Q: What is the target, and where does the binder sit?

A: It is a Cardinium protein containing a type I restriction enzyme R protein N-terminal domain, and the sequence may cover just one domain. The site combines an exposed strand edge, a neighbouring helix and nearby loops. Structures and outcomes here all come from prediction, and none is measured.

Q: The target sequence is: MMQLTLPSFDYKTKQVLNKTYILDLVRKKYVLLTPEEWVRQHMLHYLIHYRSYPKGLCCLEKRIYNGMRYYRPDIMLCDKSGVTKMVVECKAPYIKLTHKTLGQMMQYNRQLMVNYLVVTNGITHFCWQWEQDLGCFQAINYIPIYQTCAMAR

The starting design, a 94-residue minibinder, is: MRYTITLEAKGKRRTASVLLQNGLLAALFSGKDISGYYLAVIEDVDTGEFYFYAYTDDSDDDLADNFTQTQDSDTSLTVTDPDGNEYRFTLTEE

Predicted structure:
Amino acid sequence: MMQLTLPSFDYKTKQVLNKTYILDLVRKKYVLLTPEEWVRQHMLHYLIHYRSYPKGLCCLEKRIYNGMRYYRPDIMLCDKSGVTKMVVECKAPYIKLTHKTLGQMMQYNRQLMVNYLVVTNGITHFCWQWEQDLGCFQAINYIPIYQTCAMAR
Amino acid sequence: MRYTITLEAKGKRRTASVLLQNGLLAALFSGKDISGYYLAVIEDVDTGEFYFYAYTDDSDDDLADNFTQTQDSDTSLTVTDPDGNEYRFTLTEE
Repeated sequence: MMQLTLPSFDYKTKQVLNKTYILDLVRKKYVLLTPEEWVRQHMLHYLIHYRSYPKGLCCLEKRIYNGMRYYRPDIMLCDKSGVTKMVVECKAPYIKLTHKTLGQMMQYNRQLMVNYLVVTNGITHFCWQWEQDLGCFQAINYIPIYQTCAMAR
Repeated sequence: MRYTITLEAKGKRRTASVLLQNGLLAALFSGKDISGYYLAVIEDVDTGEFYFYAYTDDSDDDLADNFTQTQDSDTSLTVTDPDGNEYRFTLTEE
């Protein structure tokens, strides 16, 4: 698997019928290991162990309504009241994050009331914080710790 | 390096702080209380080209083709919606 710019961890894999599966840290089941799944599991590890996000507040494959259509982000981070505070979109490491990619991610997230938006291929990371007084996302070069994210207004 | 993209439209001004990442500067403005559009602008700093996207609450379609787009310089893009409203984006290094 491709080397990422995210911290390595003691991931668990198994082989089933010549296919490799990786243990999903949140759902606690083995899923097919793809290049995108490799990025997603590294992001989950980073969020949980380096940024203090509780596993129980990491939601995968949950549908949300963006004002027009249902949308299913890769990772959603919620506060203890169930409010979505951060959305993370993961791409395979060989996918270059272009202006078209960013435009599409902005489209899907235009009506979400999230405080943080992250787009990553595991190598390059775009991070934004919502600024209510300015009516826009501000670029940031870090992912907040859970306490900060959960308290964001 | 830190940059600012400023949106001026309909007598209002909004600013977004942006970081250069992978050759791109990107801002998303929720202009619902300004214009009724969500506006994204992205500059490729290697080419100097601006890319513009526009959305509303009522459609999943990218509406950028309905705007007249004029790139005034490597630091300025002006777009005009179908109603004739102008939106000026200005990039400044801070």

How do they meet?

A: Binder Ser17, Leu28 and Ser30 pair backbone to backbone with target Ala139, Phe137 and Gly135. The binder's sheet also covers the target helix from His99 to Gln111, and binder Asp60 forms salt bridges with target Arg69 and Arg110.

Q: The first mutant changes binder Leu28 to Phe and Tyr51 to Phe. Leu28 lies against target Met106 and Phe137, and Tyr51 against His99. What happens?

A: It scores above the start and becomes the current lead. Phe28 keeps the old contacts and adds target Leu102 and Trp128, while Phe51 stays on His99. The larger ring at 28 probably fills the hydrophobic space between helix and sheet better, though neither substitution is tested alone.

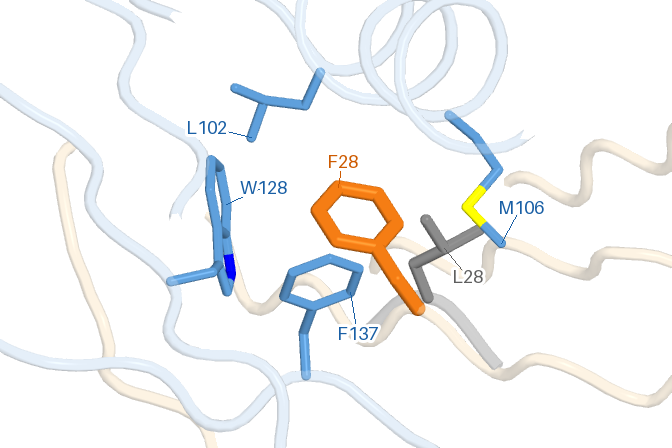
Leu28 to Phe by target Leu102, Met106, Trp128 and Phe137, with the old side chain gray, the new one orange and the target's residues blue. Throughout, dashed lines are the polar contacts of just the one model drawn; the description keeps to bonds found in a majority of the models.

Q: What about Ala16 to Pro, with Phe51 back to Tyr? These strand residues touch target Cys136 and His99, respectively.

A: Computed binding goes down sharply, and no reliable complex emerges. The starting design accommodates Tyr51, so proline is the likelier cause. It lacks a backbone NH and could distort a strand that pairs with the target.

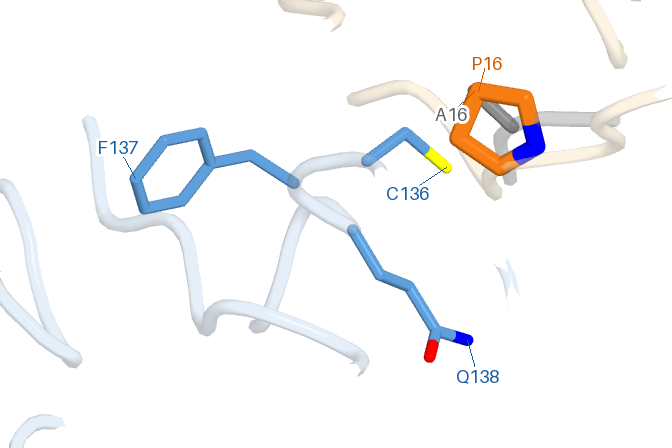
Ala16 to Pro beside target Cys136, Phe137 and Gln138.

Q: Binder Leu19, in a loop, rests on target Ala139, Ile140 and Asn141. How does Leu19 to Ile fare?

A: It ranks level with the current lead and is not kept. Ile19 retains Ala139 and Ile140 but leaves Asn141, and binder Arg2 loses its hydrogen bond to the Ala139 backbone. Either aliphatic shape seems adequate here.

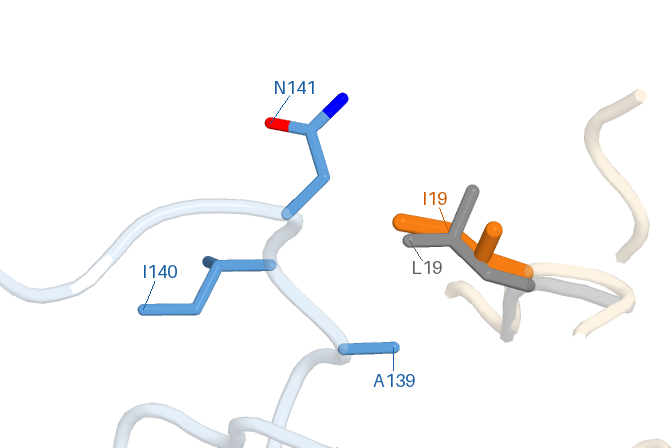
Leu19 to Ile near target Ala139, Ile140 and Asn141.

Q: Take Arg14 to Met and Phe29 to Ile. Arg14 only grazes target Leu134 and Gly135, while Phe29 contacts Cys136.

A: The pair is predicted to weaken binding, so it is dropped. Met14 settles against Gly135 and Ile29 still reaches Cys136, while the Arg2 hydrogen bond disappears again. The contacts offer no clear explanation.

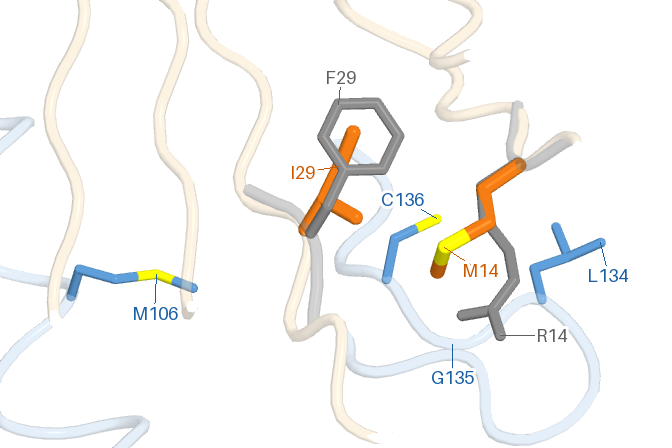
Phe29 to Ile and Arg14 to Met, with target Met106, Leu134, Gly135 and Cys136.

Q: Binder Tyr53 hydrogen-bonds to target His99 and covers Gly103, and Tyr55 lies on Met106 and Gln107. What follows from Tyr53 to Asn with Tyr55 to Leu?

A: This mutant ranks far lower, and its placement on the target is uncertain. Removing both rings may strip too much of the surface covering the helix, but their separate roles cannot be read from this pair.

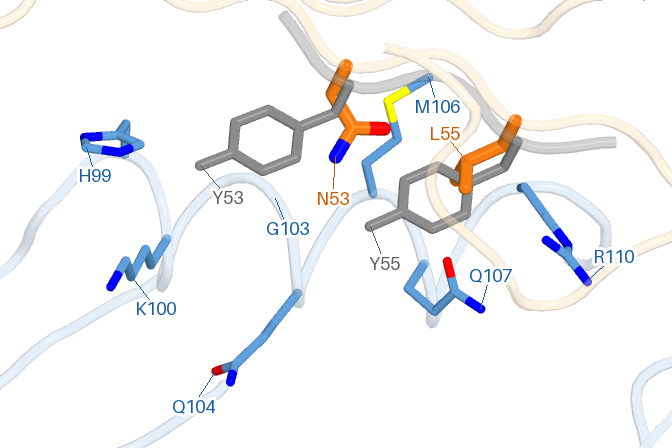
Tyr55 to Leu and Tyr53 to Asn along target His99, Gly103, Met106 and Gln107.

Q: And Thr15 to Leu with Phe51 to Arg? The Thr15 backbone hydrogen-bonds to target Gln138, and Phe51 sits against His99.

A: Together they are expected to reduce affinity. Leu15 keeps the backbone bond, but Arg51 finds no stable partner, and binder Tyr53 loses its hydrogen bond to His99 and its contact with Gly103. A flexible, charged chain at 51 may suit the histidine less than a ring, although Leu15 could contribute.

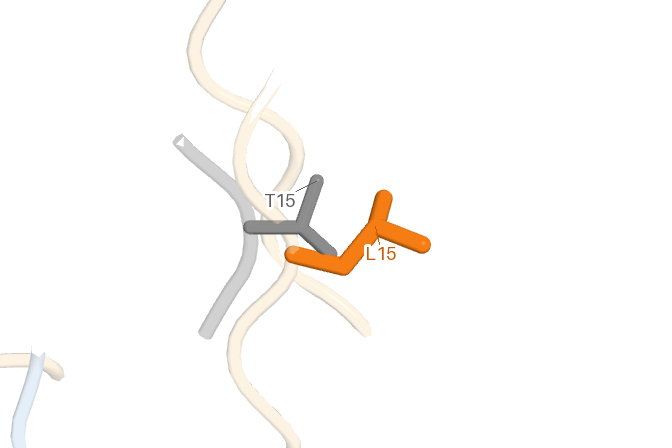
Thr15 to Leu, with no target residue near enough to be drawn.

Q: Suppose Leu19, still on target Ala139, Ile140 and Asn141, goes to Arg.

A: That scores below the current lead. Arg19 touches the same residues, but hydrogen bonds from binder Arg2 to Ala139 and from Asp60 to target Tyr71 are lost. The Ile19 mutant sheds the Arg2 bond without penalty, so a positive charge on this partly nonpolar patch is a more plausible cause.

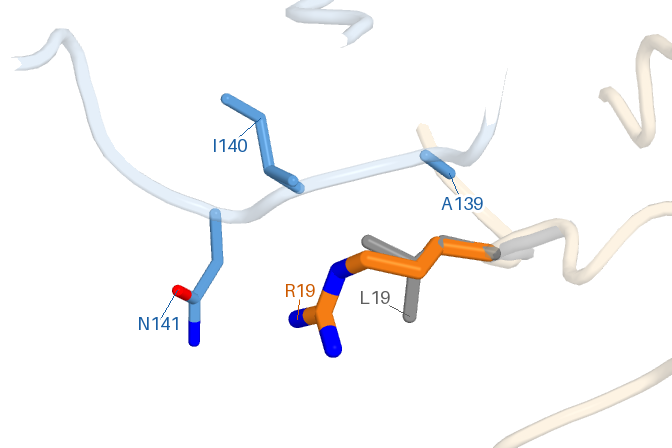
Leu19 to Arg beside target Ala139, Ile140 and Asn141.

Q: Binder Arg2 reaches from a loop to hydrogen-bond with the target's Ala139 backbone. What does Arg2 to Phe do?

A: Computed binding goes up, and Phe2 joins the current lead. The ring leans on Ala139, suggesting that nonpolar contact serves better here than an easily lost hydrogen bond.

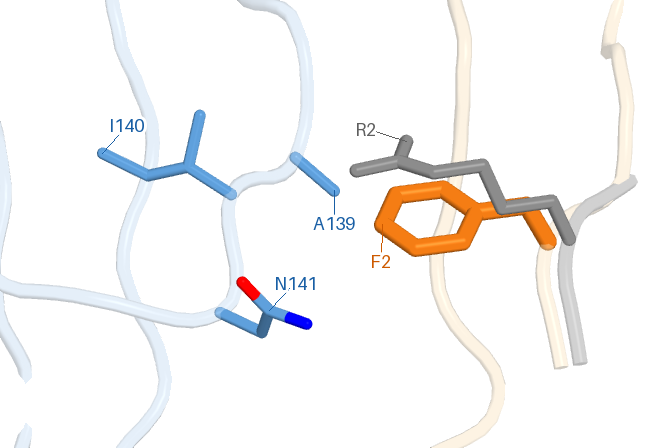
Arg2 to Phe near target Ala139, Ile140 and Asn141.

Q: How about Arg14 to Lys, where the arginine just brushes target Leu134 and Gly135?

A: Predicted binding is essentially unchanged, and the current lead stays. Lys14 is equally peripheral and keeps the charge, which probably explains the indifference. Binder Tyr53 gains a hydrogen bond to the target's Lys100 backbone, without evident benefit.

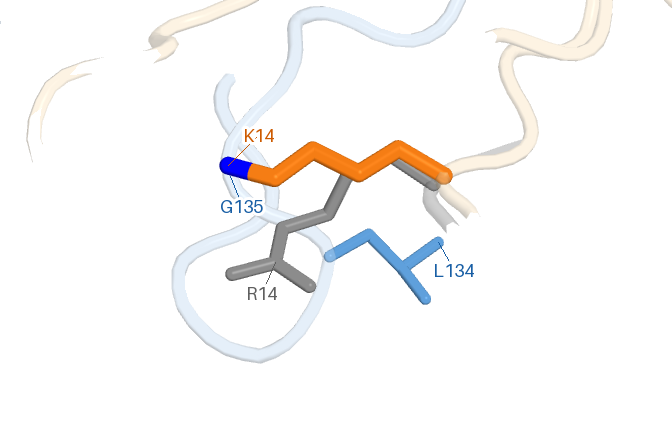
Arg14 to Lys by target Leu134 and Gly135.

Q: Now that same Arg14 to Lys comes with Asn22 to Asp. Asn22, in a loop, hydrogen-bonds to the backbone of target Leu97.

A: This mutant ranks higher, and both substitutions carry forward. Asp22 trades Leu97 for contact and a hydrogen bond with target Thr124. Since Lys14 alone is neutral, the gain points to Asp22, whose carboxylate is a good acceptor and may also suit the nearby target Lys96.

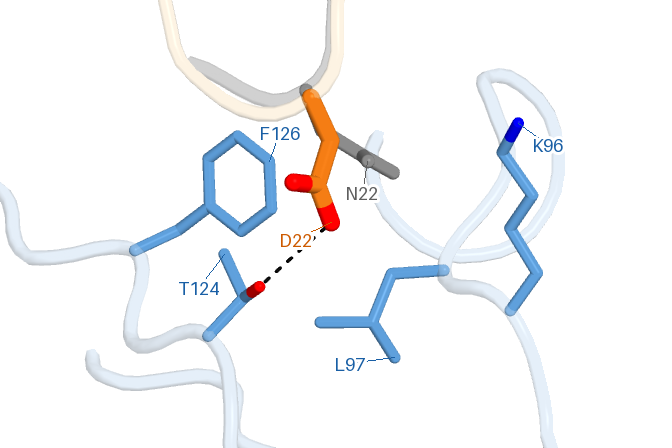
Asn22 to Asp among target Lys96, Leu97, Thr124 and Phe126.

Q: Consider Ser17 to Ala, Leu19 to Ile and Gln21 to Lys. The Ser17 backbone bonds to target Gln138 and Ala139, and Leu19 now touches only Asn141. Gln21 lies on Phe126 and bonds to the His125 backbone.

A: The trio is expected to enhance affinity and becomes the current lead. Ala17 preserves the backbone bonds, and Ile19 spans Ala139, Ile140 and Asn141, while binder Phe2 leaves Ala139. Lys21 keeps the glutamine's partners, adds Thr124 and hydrogen-bonds to Asn141. Its long chain and terminal amine plausibly help bridge these residues, but the credit cannot be divided.

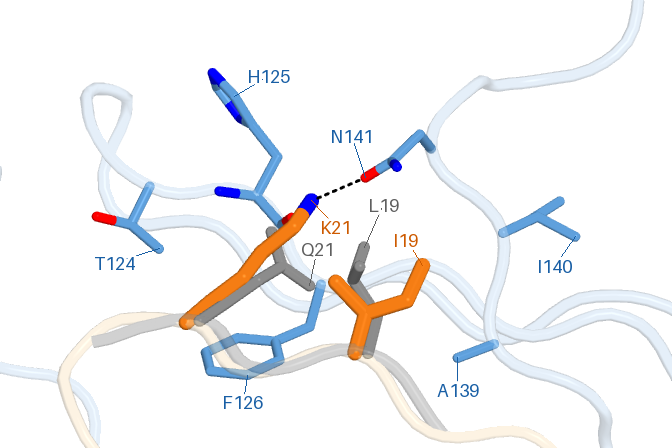
Gln21 to Lys and Leu19 to Ile, with target Thr124, His125, Phe126 and Ala139 to Asn141.

Q: What of Ala16 to Asn with Ile42 to His? Ala16 touches target Cys136, and Ile42 touches His99.

A: They are predicted to weaken binding greatly, leaving no trustworthy docked arrangement. Both put larger, polar groups into nonpolar strand positions, so either might crowd the interface or unsettle the binder's fold.

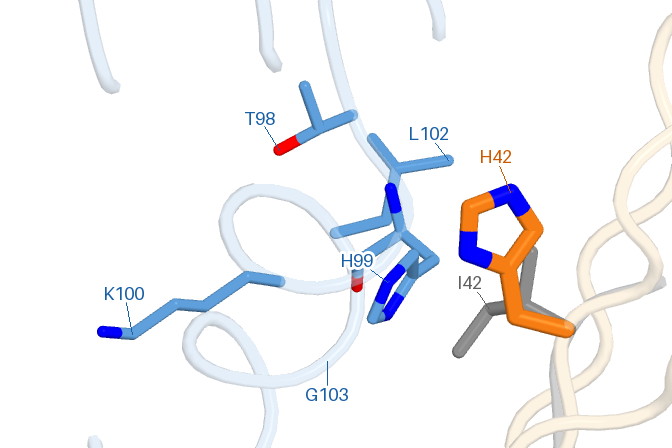
Ile42 to His, laid onto the earlier design's pose, near target Thr98, His99 and Leu102.

Q: Another mutant combines Ser30 to Asp, Tyr53 to Asn and Asp60 to Pro. Ser30 touches target Trp130 and pairs with Gly135. Tyr53 engages His99, Lys100 and Gly103, while Asp60 contacts Arg69 and bonds through its backbone to Gln107.

A: It scores far below the current lead. Asp30 keeps its contacts, Asn53 scarcely reaches Gly103, and Pro60 shifts the backbone bond to Arg69. Binder Ala26 also loses a backbone bond to target Trp128. A charge beside Trp130 could be costly, but this mutant cannot single out a cause.

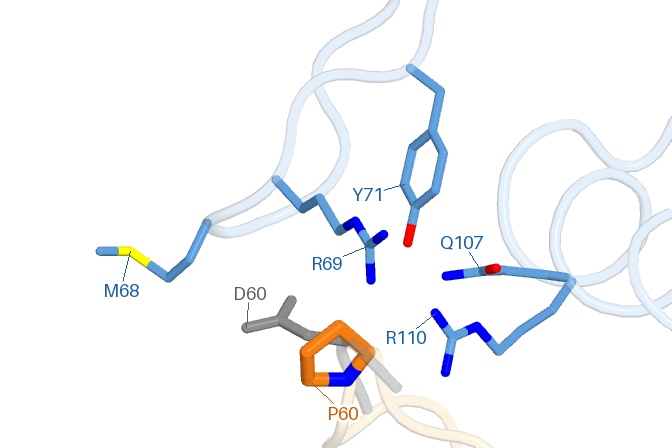
Asp60 to Pro near target Met68, Arg69, Tyr71, Gln107 and Arg110.

Q: What if Ile42, on target His99, goes to Val?

A: Computed binding holds steady, and Ile42 stays. Val42 touches His99 and Leu102, while binder Ala26 gains Leu102 and Phe28 gains Met105. Slight repacking apparently makes up for the missing methyl group.

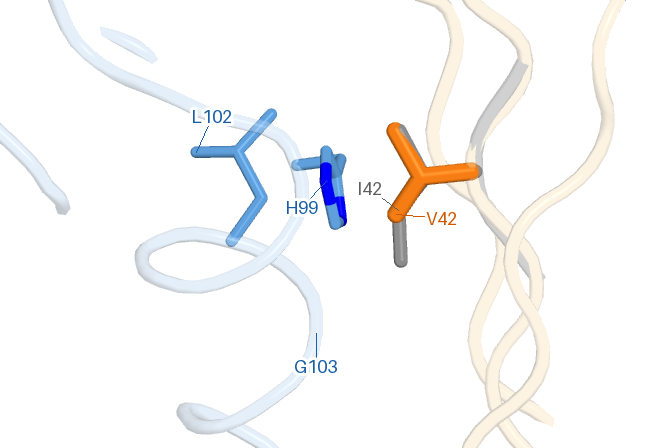
Ile42 to Val against target His99, Leu102 and Gly103.

Q: And Phe2 back to Arg, with Asp60 to Pro? Phe2 now has no lasting target contact, and Asp60 still meets Arg69 and Gln107.

A: The ranking hardly moves, so neither is adopted. Arg2 also stays off the target, suggesting that the advantage of Phe2 depends on its earlier surroundings. Pro60 touches Met68 and Arg69 and bonds through its backbone to Arg69, so this loop appears not to need the acid.

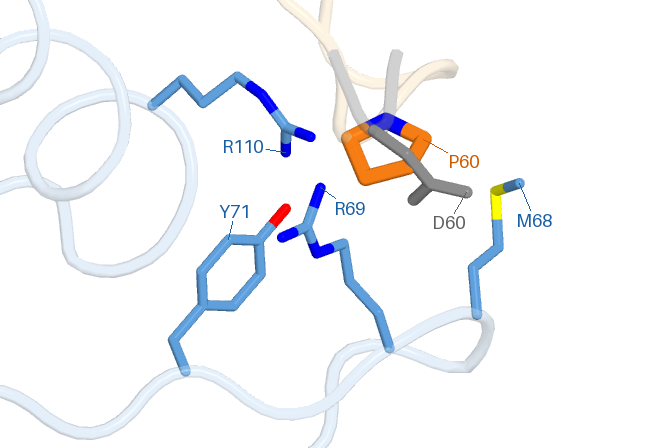
Asp60 to Pro with target Met68, Arg69, Tyr71 and Arg110.

Q: How does Ile42 to Val do alongside Tyr53 to Asn? Both original residues touch target His99, and Tyr53 also reaches Lys100 and Gly103.

A: It scores about even with the current lead, which stands. Asn53 retains only Gly103, while Val42 again adds Leu102. The tyrosine's hydrogen bonds look dispensable, at least with this repacking.

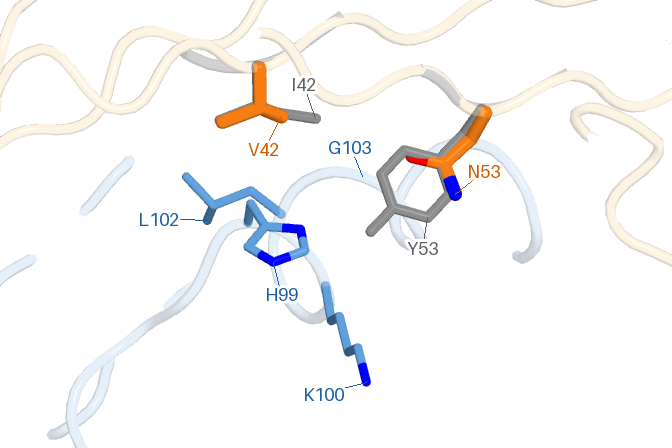
Tyr53 to Asn and Ile42 to Val by target His99, Lys100, Leu102 and Gly103.

Q: What about Tyr53 to Asn, at that same spot on the helix, paired with Phe2 to Arg, which has no steady partner?

A: No real change in affinity is expected, and the current lead is retained. Asn53 rests on Gly103 and Arg2 remains free, so Asn53 seems tolerated without Val42. That shifts suspicion for the earlier large losses toward Leu55 and Asp30, or toward those particular combinations.

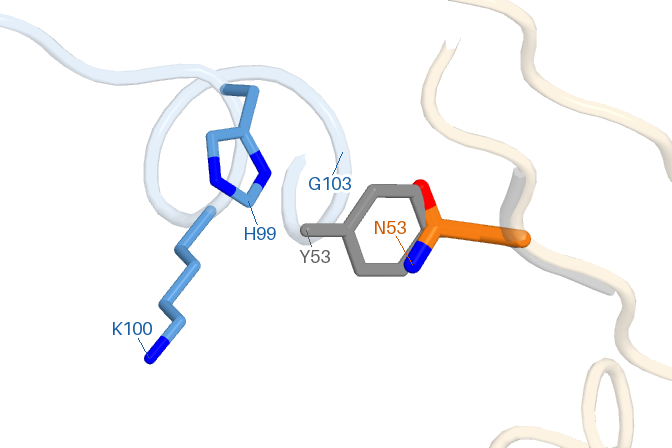
Tyr53 to Asn near target His99, Lys100 and Gly103.

Q: Which design is best overall?

A: The current lead, which ranks far higher than the start and has a confidently predicted interface. It carries Arg2 to Phe, Arg14 to Lys, Ser17 to Ala, Leu19 to Ile, Gln21 to Lys, Asn22 to Asp, Leu28 to Phe and Tyr51 to Phe.

Its sequence is: MFYTITLEAKGKRKTAAVILKDGLLAAFFSGKDISGYYLAVIEDVDTGEFFFYAYTDDSDDDLADNFTQTQDSDTSLTVTDPDGNEYRFTLTEE

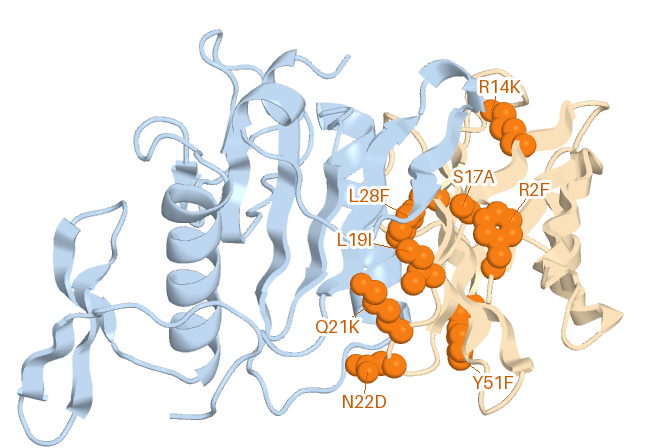
The whole final complex, with the target pale blue, the binder pale orange and side chains that differ from the start as orange spheres.

Q: So what does this target want from a binder?

A: The predictions favor intact backbone pairing from binder positions 17, 28 and 30 to target Ala139, Phe137 and Gly135. Beside that, they favor Phe28 among target Leu102, Met106, Trp128 and Phe137, with rings at binder 51 and 55 over the helix. Binder position 19 suits an aliphatic side chain, 22 an aspartate by target Thr124, and 21 probably a lysine reaching Asn141. Position 42 accepts Ile or Val, while 53 and 60 seem more forgiving, as does 2 in the final design.

The predictions argue most directly against Arg19. With less certainty, because these come in combinations, they disfavor Pro or Asn at 16, Asp30, His42, Arg51, Met14 with Ile29, and losing the tyrosines at 53 and 55 together.